# Fitting an antibody to a DUF86 protein

The starting design is an antibody Fv that rests on a mostly helical face of a DUF86 domain-containing protein from Alphaproteobacteria.

Target: MTRSKREPGDYLNDILENAVTLKSFVQGLSFDDFSADMKTQYAVARALEIIGEATKRIPEDIRNSNPHIPWRKMAGMRDVLTHEYEGVSASILYHTATNEIDQIIEPLRAVVAALDQSD

Starting design: VH: EVQLVESGPALVKPTQTLTLTCSFSGFSLSTSNVAVSWIRQPPGKALEWLALIWIVSGGSYITYSSSLKTRLTISKDTSKSQVVLTMTNMDPVDTATYYCARELNGFLSANDGFGLWGRGTLVTVSS VL: QPVLTQPPSASGTPGQRVTISCSGSSSNIGSYLVSWYQQVPGTAPKLLIYGNSNRASGVPDRFSGSKSATSASLAISGLQSEDEADYYCAAEVYRGDYEEVFGGGTKLTVL

Modelled complex:
């Protein structure tokens, strides 16, 4: 094993993989389907929490060229989702997974691509 | 119509703790996505941001001005649709108009701005 | 710590174009989006511009915002007497956690 801690690119890939994965969880589901599916709600919430945790590990210098990525809200994601067990809104989870998560996927791919070229 | 109203004492003595309340109308904090900041302005001086609470379905994310962090606590009371700020060990230099303000942007939006402000409440710190 | 620097005053005559600058650093304006606020004396601030260049609802199109590297600019074309106010820029900054910082403000006088 050639390293004992994770690099910034590893955290960015964790964010990207979880963003893509949570979209797949809601593929083809109506809101009514999602609202009745507690297992899928937990899976979406957990993916968003991982995104938040990984975002807290992204160095400032990587954030500098990407002001349109919502770094603050991504970093706060775990805090707002894990505070109360029954406080998580299915409508917020569904809207995020079906509408908002796309806003970060392609910008994050660009950040990862830029890091690969600079290595 | 959504409105924010600040309330609290007009006069505080040095060393006392200030408690300010921001009251909302027109929505429920238990089902909402809302981010609220406290911002102050000493007479004739610039705006200074103090704290943020981001509330999502009863969960919250909180951050403070690093220079004032040890003196500030922000919290929510979802049953009353209120956000509360406390500031300990008040000093005459803390005399200011205190505003609460709300971000109007979406859950994962980078387009942030304080789009809705209360009218402010003047707090004078004097012996 | 980085601060947003604005000129303390600006002036123009009705009909002219006036710009107000906001100078920062890579840790705030360079990394995060800029917003602009108008404050008529005795009133609460009002959002003019968010996301560097987006006008808030109800703001006339003669107000515009722009950003270049670590500096931002608010432009007011067709200056009117009611534009006489204080103007503030704002941006996020990271200091262990996210914070908001305001510029020192610019008092605009319409001559």
């Amino acid at each position: 094993m050639t390293r004992s801690k994770r690099e910034p690119g590893d955290y960015l890939n964790d964010i990207l993989e979880n963003a893509v994965t949570l979209k797949s969880f809601v593929q083809g589901l109506s809101f009514d389907d999602f609202s009745a599916d507690m297992k899928t709600q937990y899976a979406v919430a957990r993916a968003l929490e991982i995104i938040g945790e990984a975002t807290k590990r992204i160095p400032e210098d990587i954030r500098n060229s990407n002001p349109h990525i919502p770094w603050r809200k991504m970093a706060g994601m775990r805090d707002v989702l894990t505070h109360e067990y029954e406080g998580v809104s299915a409508s917020i989870l569904y809207h995020t997974a079906t509408n908002e998560i796309d806003q970060i996927i392609e910008p994050l791919r660009a950040v990862v691509a830029a890091l690969d070229q600079s290595d | 119509e959504v409105q924010l109203v600040e309330s609290g004492p007009a006069l505080v003595k040095p060393t006392q703790t200030l408690t300010l309340t921001c009251s909302f109308s027109g929505f429920s904090l238990s089902t909402s996505n809302v981010a609220v900041s406290w911002i102050r302005q000493p007479p004739g001086k610039a705006l200074e941001w103090l704290a943020l609470i981001w509330i999502v379905s009863g969960g919250s994310y909180i951050t403070y001005s690093s220079s004032l962090k040890t003196r500030l606590t922000i919290s929510k009371d979802t049953s009353k649709s209120q956000v509360v700020l406390t500031m300990t060990n008040m000093d005459p230099v803390d005399t200011a108009t205190y505003y609460c303000a709300r971000e109007l942007n979406g859950f994962l939006s980078a387009n942030d701005g304080f789009g809705l402000w209360g009218r402010g409440t003047l707090v004078t710190v004097s012996s | 710590q980085p601060v947003l620097t604005q000129p303390p005053s600006a002036s123009g005559t009705p009909g002219q174009r006036v710009t107000i600058s906001c100078s920062g650093s890579s840790s705030n304006i360079g990394s995060y989006l800029v917003s602009w606020y108008q404050q008529v004396p005795g009133t609460a601030p009002k959002l003019l511009i968010y996301g560097n260049s987006n006008r808030a609802s109800g703001v006339p199109d003669r107000f515009s915002g722009s950003k270049s590297a670590t500096s931002a600019s608010l432009a007011i074309s067709g200056l009117q007497s009611e534009d006489e106010a204080d103007y503030y820029c704002a941006a996020e900054v990271y200091r262990g956690d996210y914070e908001e910082v305001f510029g020192g403000g610019t008092k605009l006088t319409v001559l």

Numbering is sequential along each chain. Antibody residues are marked heavy-chain or light-chain; unmarked residues are the target's. All structures and binding changes here are computed, not measured.

Heavy-chain CDR-H2 lies across G76 and V80, while CDR-H3 covers M77, I92 and T96 and bonds to K73 and E100. The light chain meets R63, N64, W71 and R72. Each candidate is compared with the parent, the best design so far.

## Heavy-chain N33→L

Heavy-chain N33, in CDR-H1, grazes I92. How does leucine fare there? It comes out far behind in the prediction. Leucine only brushes V80 and I92, while contacts shift nearby and heavy-chain F107 leaves M77. It may disturb neighboring loops for little return.

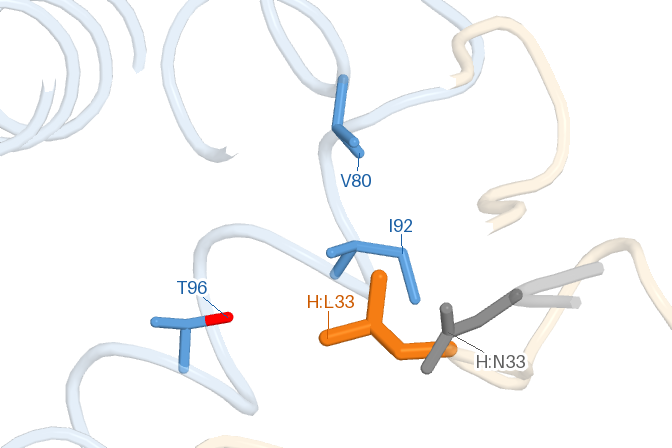
Heavy-chain N33→L near V80, I92 and T96, with the old side chain gray, the new one orange and target residues blue. Only one of the repeated predictions is pictured each time, with dashes for its possible hydrogen bonds; a bond that most other predictions lack is treated as absent in the text.

## Light-chain L33→G and E99→D

Light-chain L33 (CDR-L1) brushes P67, and light-chain E99 (CDR-L3) has no lasting contact. What if both shrink? The calculation disfavors the pair. Neither new residue holds the target, and CDR-H3 loses its H68 contact and a salt bridge to R72, perhaps because it has less support.

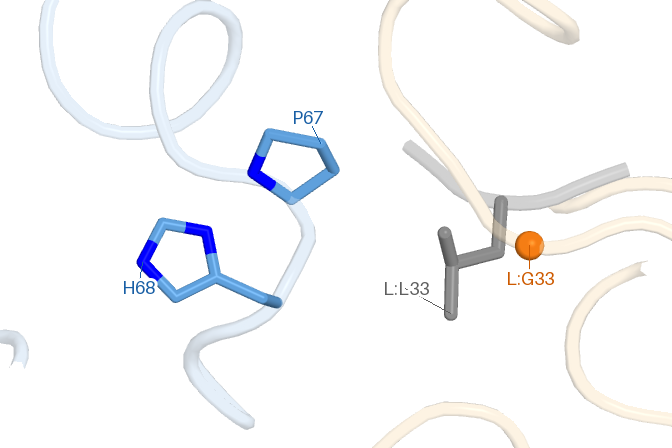
Light-chain L33→G beside P67 and H68.

## Heavy-chain S109→M

In CDR-H3, heavy-chain S109 hydrogen-bonds to K73 through its backbone. What does methionine do? It is expected to reduce affinity sharply. It lies against P70, E100 and Q103, and its backbone bond switches to E100, suggesting that the extra bulk displaces the loop.

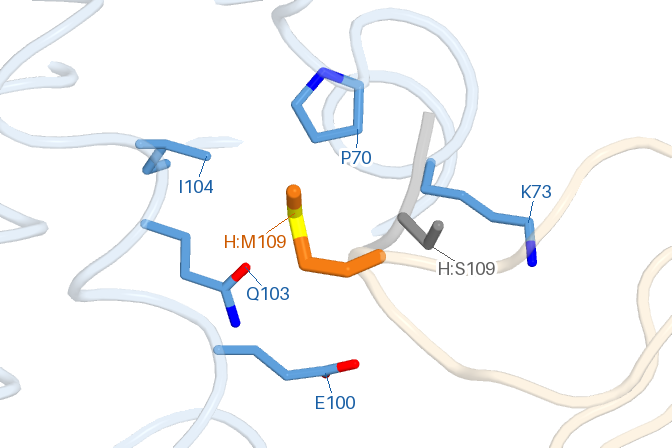
Heavy-chain S109→M among P70, K73, E100 and Q103.

## Heavy-chain N33→D and V56→R

Heavy-chain N33 skims I92, and heavy-chain V56 (CDR-H2) sits on V80 and I92. Do charges suit these spots? Together they are predicted to destabilize the complex greatly. Arginine pairs with E100, but aspartate brings a like charge near it, and heavy-chain F107 leaves I92 and T96. Repulsion and lost packing probably outweigh the salt bridge.

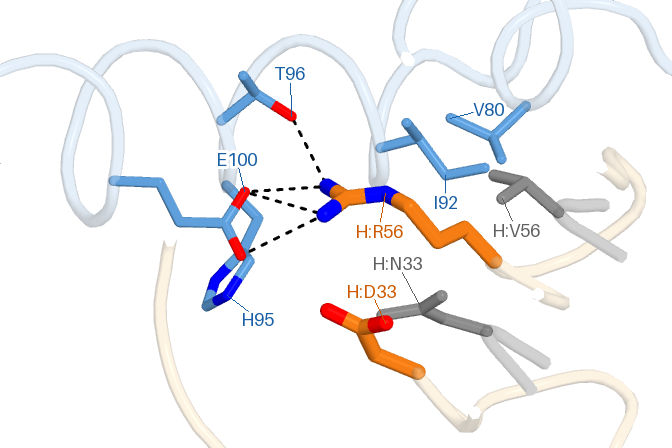
Heavy-chain V56→R and N33→D near V80, I92 and E100.

## Heavy-chain Y61→I

Heavy-chain Y61, in CDR-H2, rests on G76 and D79. Can isoleucine stand in? The calculation strongly disfavors it and finds no reliable arrangement of the complex. A side chain that branches near the backbone may fit poorly against this helix.

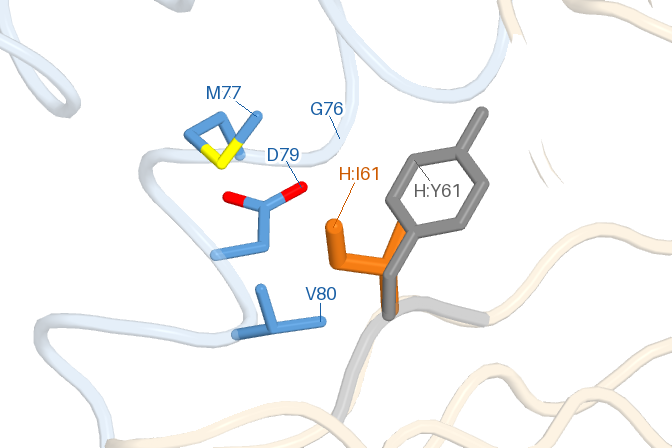
Heavy-chain Y61→I, overlaid on the parent's pose, near G76 and D79.

## Light-chain L33→K

Light-chain L33 lightly touches P67. What happens with lysine? This candidate falls far behind in the prediction, with no dependable placement. A charge may be poorly accommodated beside the nonpolar proline ring.

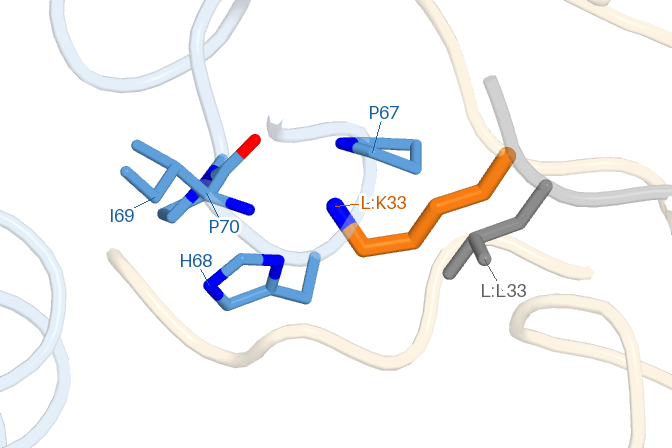
Light-chain L33→K by P67, H68 and P70.

## Heavy-chain S60→T, N105→D, F107→L and light-chain Y98→D

Heavy-chain S60 grazes D79, V80 and H83, heavy-chain N105 grazes K73, and heavy-chain F107 covers M77, I92 and T96. Light-chain Y98 (CDR-L3) bonds to R63 and lies against W71 and R72. What follows from replacing all four? A large drop in affinity is expected, and the pose is uncertain. Losing two aromatic rings could matter, but no change can be singled out.

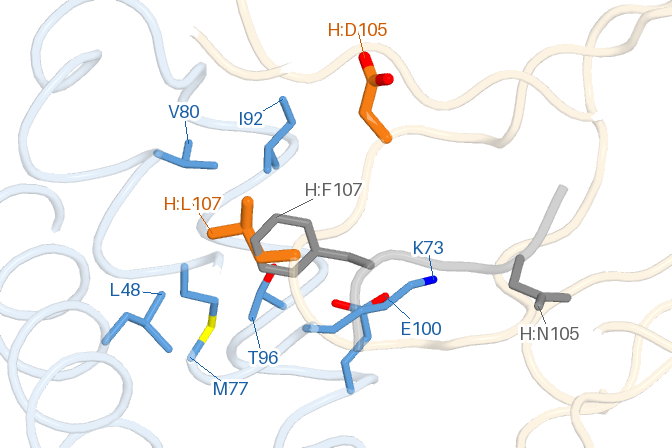
Heavy-chain F107→L and N105→D near K73, M77, I92 and T96.

## Heavy-chain D112→G and light-chain Y98→D

Heavy-chain D112 (CDR-H3) forms salt bridges with R72 and K73, and light-chain Y98 meets R63, W71 and R72. Can the acid move between chains? The swap is heavily disfavored by the calculation, leaving no trustworthy pose. The new aspartate probably cannot replace both the salt bridges and the ring.

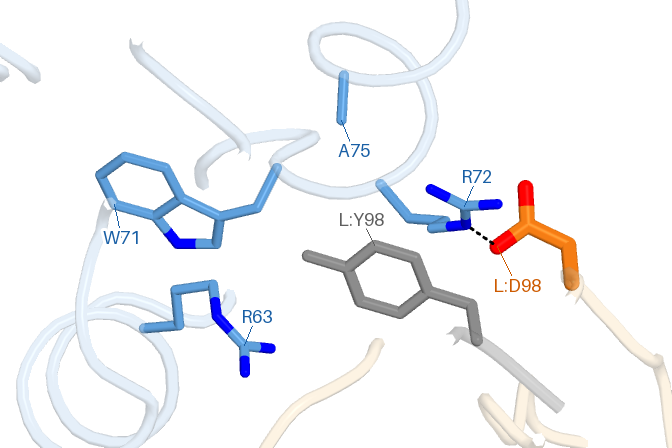
Light-chain Y98→D beside R63, W71 and R72.

## Light-chain L33→I and E92→R

Light-chain L33 skims P67, while light-chain E92 (CDR-L3) pairs with R72. How do an isomer and a charge reversal combine? They are predicted to destabilize the complex severely, and no convincing pose emerges. Arginine facing R72 is the likelier cause, through repulsion.

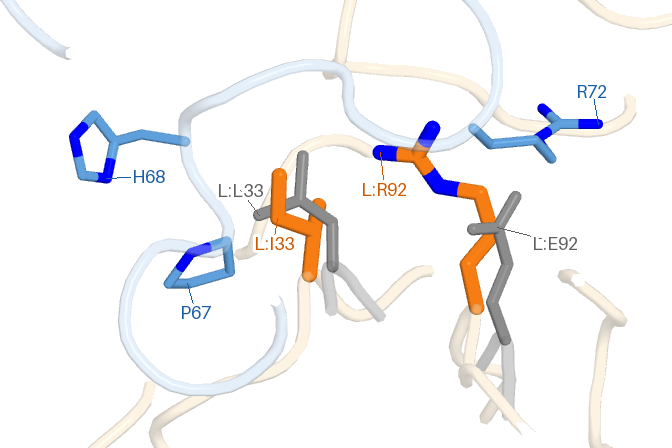
Light-chain E92→R and L33→I with P67, H68 and R72.

## Light-chain L33→I and Y94→L

Light-chain L33 and Y94 (CDR-L3) only graze P67 and R63, respectively. What do isoleucine and leucine make of these spots? The pair is expected to enhance affinity and becomes the parent. Isoleucine settles on P67, leucine meets E60 and R63, and the light-chain G96 backbone bonds to E60. Closer packing plausibly offsets the lost bond between light-chain Y98 and R63, though neither change is tested alone.

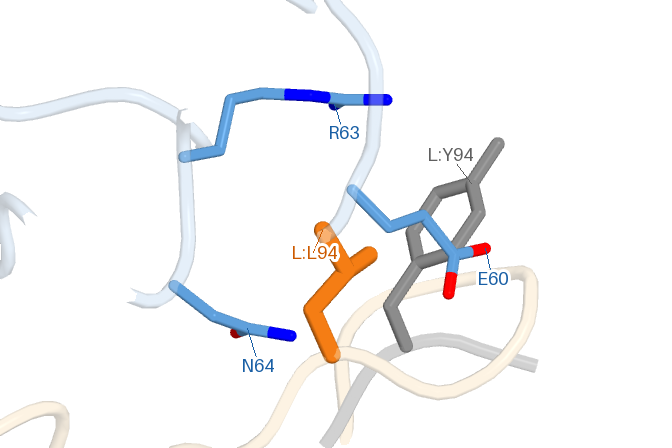
Light-chain Y94→L near E60, R63 and N64.

## Heavy-chain F107→I

Heavy-chain F107 now spans M77, V80, I92 and T96, with a backbone bond to E100. How does isoleucine compare? It comes out ahead in the prediction and is carried forward. It keeps M77, I92 and the backbone bond, while heavy-chain S109 gains a hydrogen bond to K73. The smaller hydrophobic side chain may let the loop seat better.

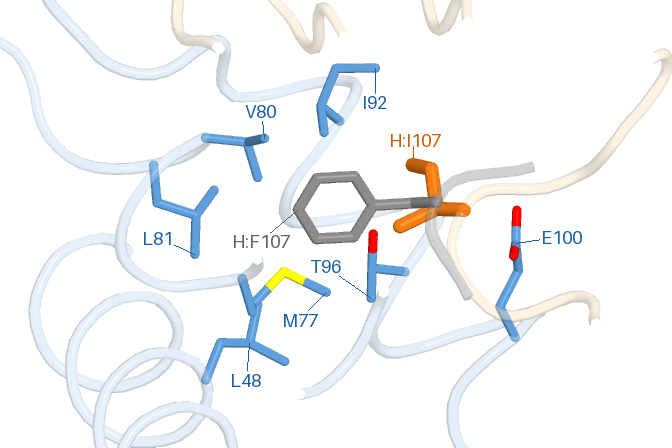
Heavy-chain F107→I among M77, V80, I92 and T96.

## Heavy-chain Y61→A and light-chain I29→V, V93→F, L94→Y

Heavy-chain Y61 now touches R72, G76 and D79. Light-chain I29 (CDR-L1) and V93 (CDR-L3) have no steady contacts, and light-chain L94 meets E60 and R63. What does this combination do? The calculation favors it, making it the new parent.

Alanine keeps G76, and phenylalanine reaches N64. The restored tyrosine lies along R63, N64, W71 and R72, hydrogen-bonding with N64 and the R72 backbone. Light-chain E92 loses its salt bridge, and light-chain Y98 leaves W71. The broader CDR-L3 contact may explain the gain, but the four changes share the credit.

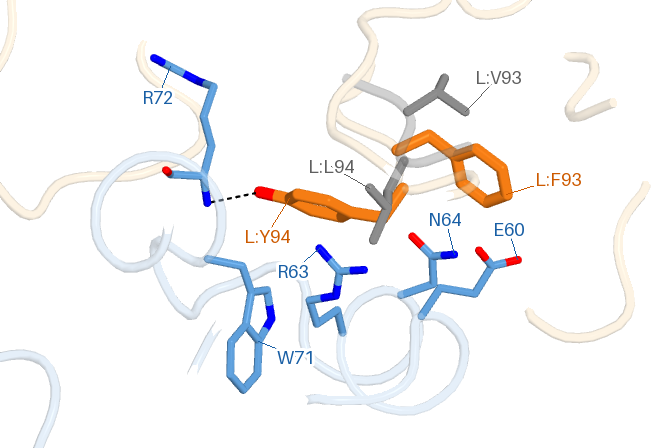
Light-chain L94→Y and V93→F near R63, N64, W71 and R72.

## Heavy-chain L108→E and light-chain N28→R

Heavy-chain L108 (CDR-H3) nestles among M74, M77, T96, E100 and I101, while light-chain N28 (CDR-L1) brushes D61, N64 and S65. What if both become charged? Predicted affinity falls steeply, with no credible pose. Glutamate in a largely nonpolar pocket beside E100 is the probable cause.

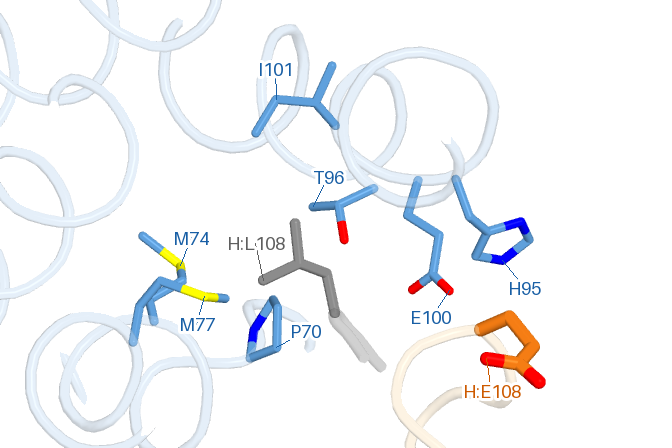
Heavy-chain L108→E, overlaid on the parent's pose, among M74, M77, E100 and I101.

## Heavy-chain G59→D and A110→G

Heavy-chain G59 (CDR-H2) skims V80, H83 and E84, and heavy-chain A110 (CDR-H3) rests on P70. How does adding one side chain and removing another work out? The candidate lands well behind in the prediction. Aspartate bonds to the H83 backbone but approaches E84, glycine gives up P70, and heavy-chain D112 loses K73. Repulsion and a looser CDR-H3 may both contribute.

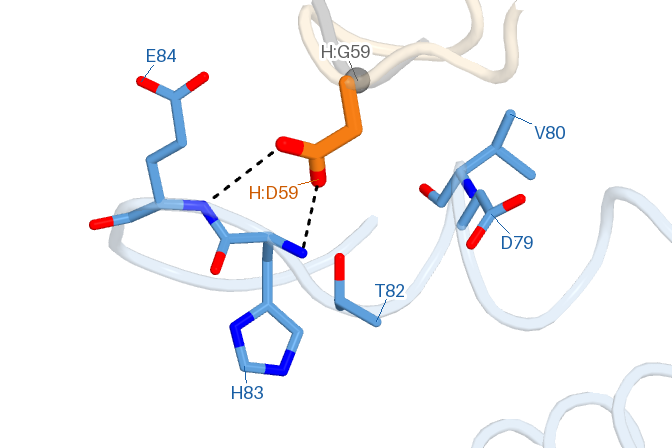
Heavy-chain G59→D beside V80, H83 and E84.

## Light-chain N28→L

Light-chain N28 lightly touches D61, N64 and S65. Does leucine make a difference? Predicted affinity is essentially unchanged, and the parent stays. Leucine makes no lasting contact, so this edge position probably contributes little.

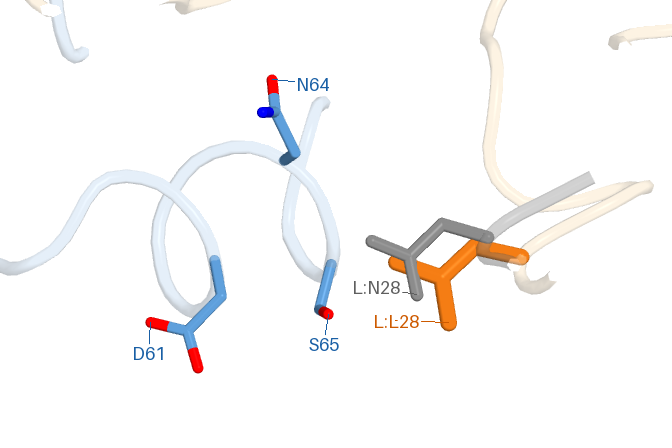
Light-chain N28→L near D61, N64 and S65.

## Heavy-chain N105→T, L108→P and light-chain S31→E, Y94→K

Heavy-chain N105 grazes K73, and heavy-chain L108 fills the pocket by M77. Light-chain S31 (CDR-L1) meets S65 and P67, and light-chain Y94 stretches from R63 to R72. What comes of changing all four? The calculation strongly disfavors the set and cannot place it reliably. Proline cannot donate a backbone bond to E100, and lysine would face arginines; either could be costly.

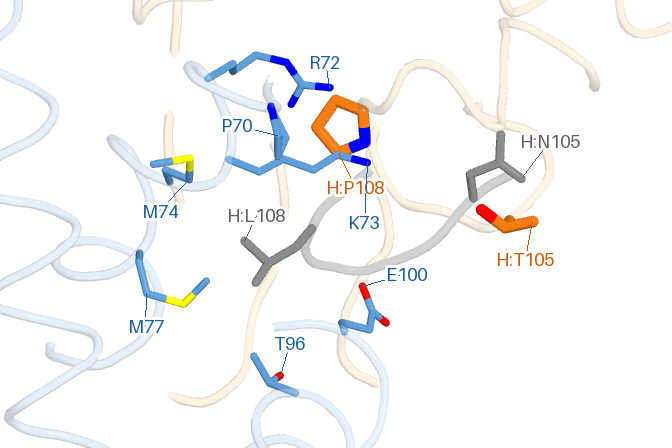
Heavy-chain L108→P and N105→T, overlaid on the parent's pose, near K73, M77 and E100.

## Heavy-chain G58→R, S60→D, I107→L and light-chain S31→D

Heavy-chain G58 brushes E84, heavy-chain S60 brushes D79 and V80, and heavy-chain I107 now contacts I92, T96 and E100. Light-chain S31 meets S65 and P67. How do three charges and an isomer fare? They are expected to reduce affinity greatly, and the pose is unresolved. Aspartate near D79 could repel, but the cause cannot be isolated.

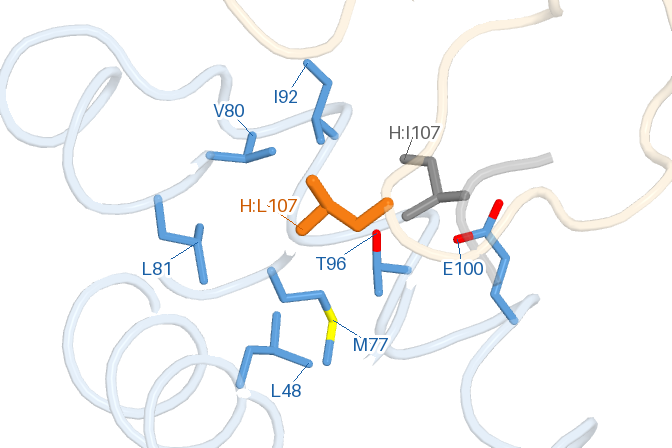
Heavy-chain I107→L among M77, I92, T96 and E100.

## What this target wants

The best design comes out far ahead of the start in the prediction, with a confidently modelled interface. It carries heavy-chain Y61→A and F107→I with light-chain I29→V, L33→I and V93→F; light-chain position 94 is tyrosine again.

Final design: VH: EVQLVESGPALVKPTQTLTLTCSFSGFSLSTSNVAVSWIRQPPGKALEWLALIWIVSGGSAITYSSSLKTRLTISKDTSKSQVVLTMTNMDPVDTATYYCARELNGILSANDGFGLWGRGTLVTVSS VL: QPVLTQPPSASGTPGQRVTISCSGSSSNVGSYIVSWYQQVPGTAPKLLIYGNSNRASGVPDRFSGSKSATSASLAISGLQSEDEADYYCAAEFYRGDYEEVFGGGTKLTVL

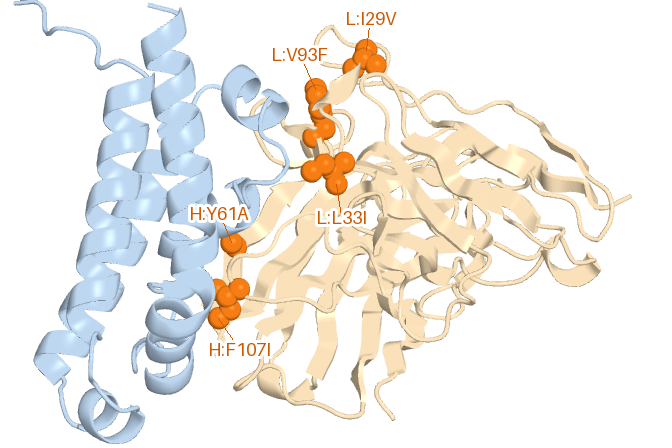
The final complex, with the target pale blue, the antibody pale orange and side chains that differ from the start as orange spheres.

The predictions favor hydrophobic heavy-chain I107 and L108 on the patch formed by M74, M77, I92, T96 and I101, with their backbones bonded to E100. Small heavy-chain S109 and A110 suit K73 and P70, while acidic heavy-chain E103 and D112 complement the basic R72 and K73 patch. Heavy-chain W54 and V56 cover V80, and alanine suffices at heavy-chain position 61 in the final combination. On the light chain, the favored set places I33 against P67, aromatic F93 and Y94 around N64, and Y98 against R72.

The predictions argue against charges in the hydrophobic patch or beside P67, acids near E84 or E100, positive charges facing R72, and bulk at heavy-chain position 109. Many of these lessons come from combined changes, so they are less certain for any single residue.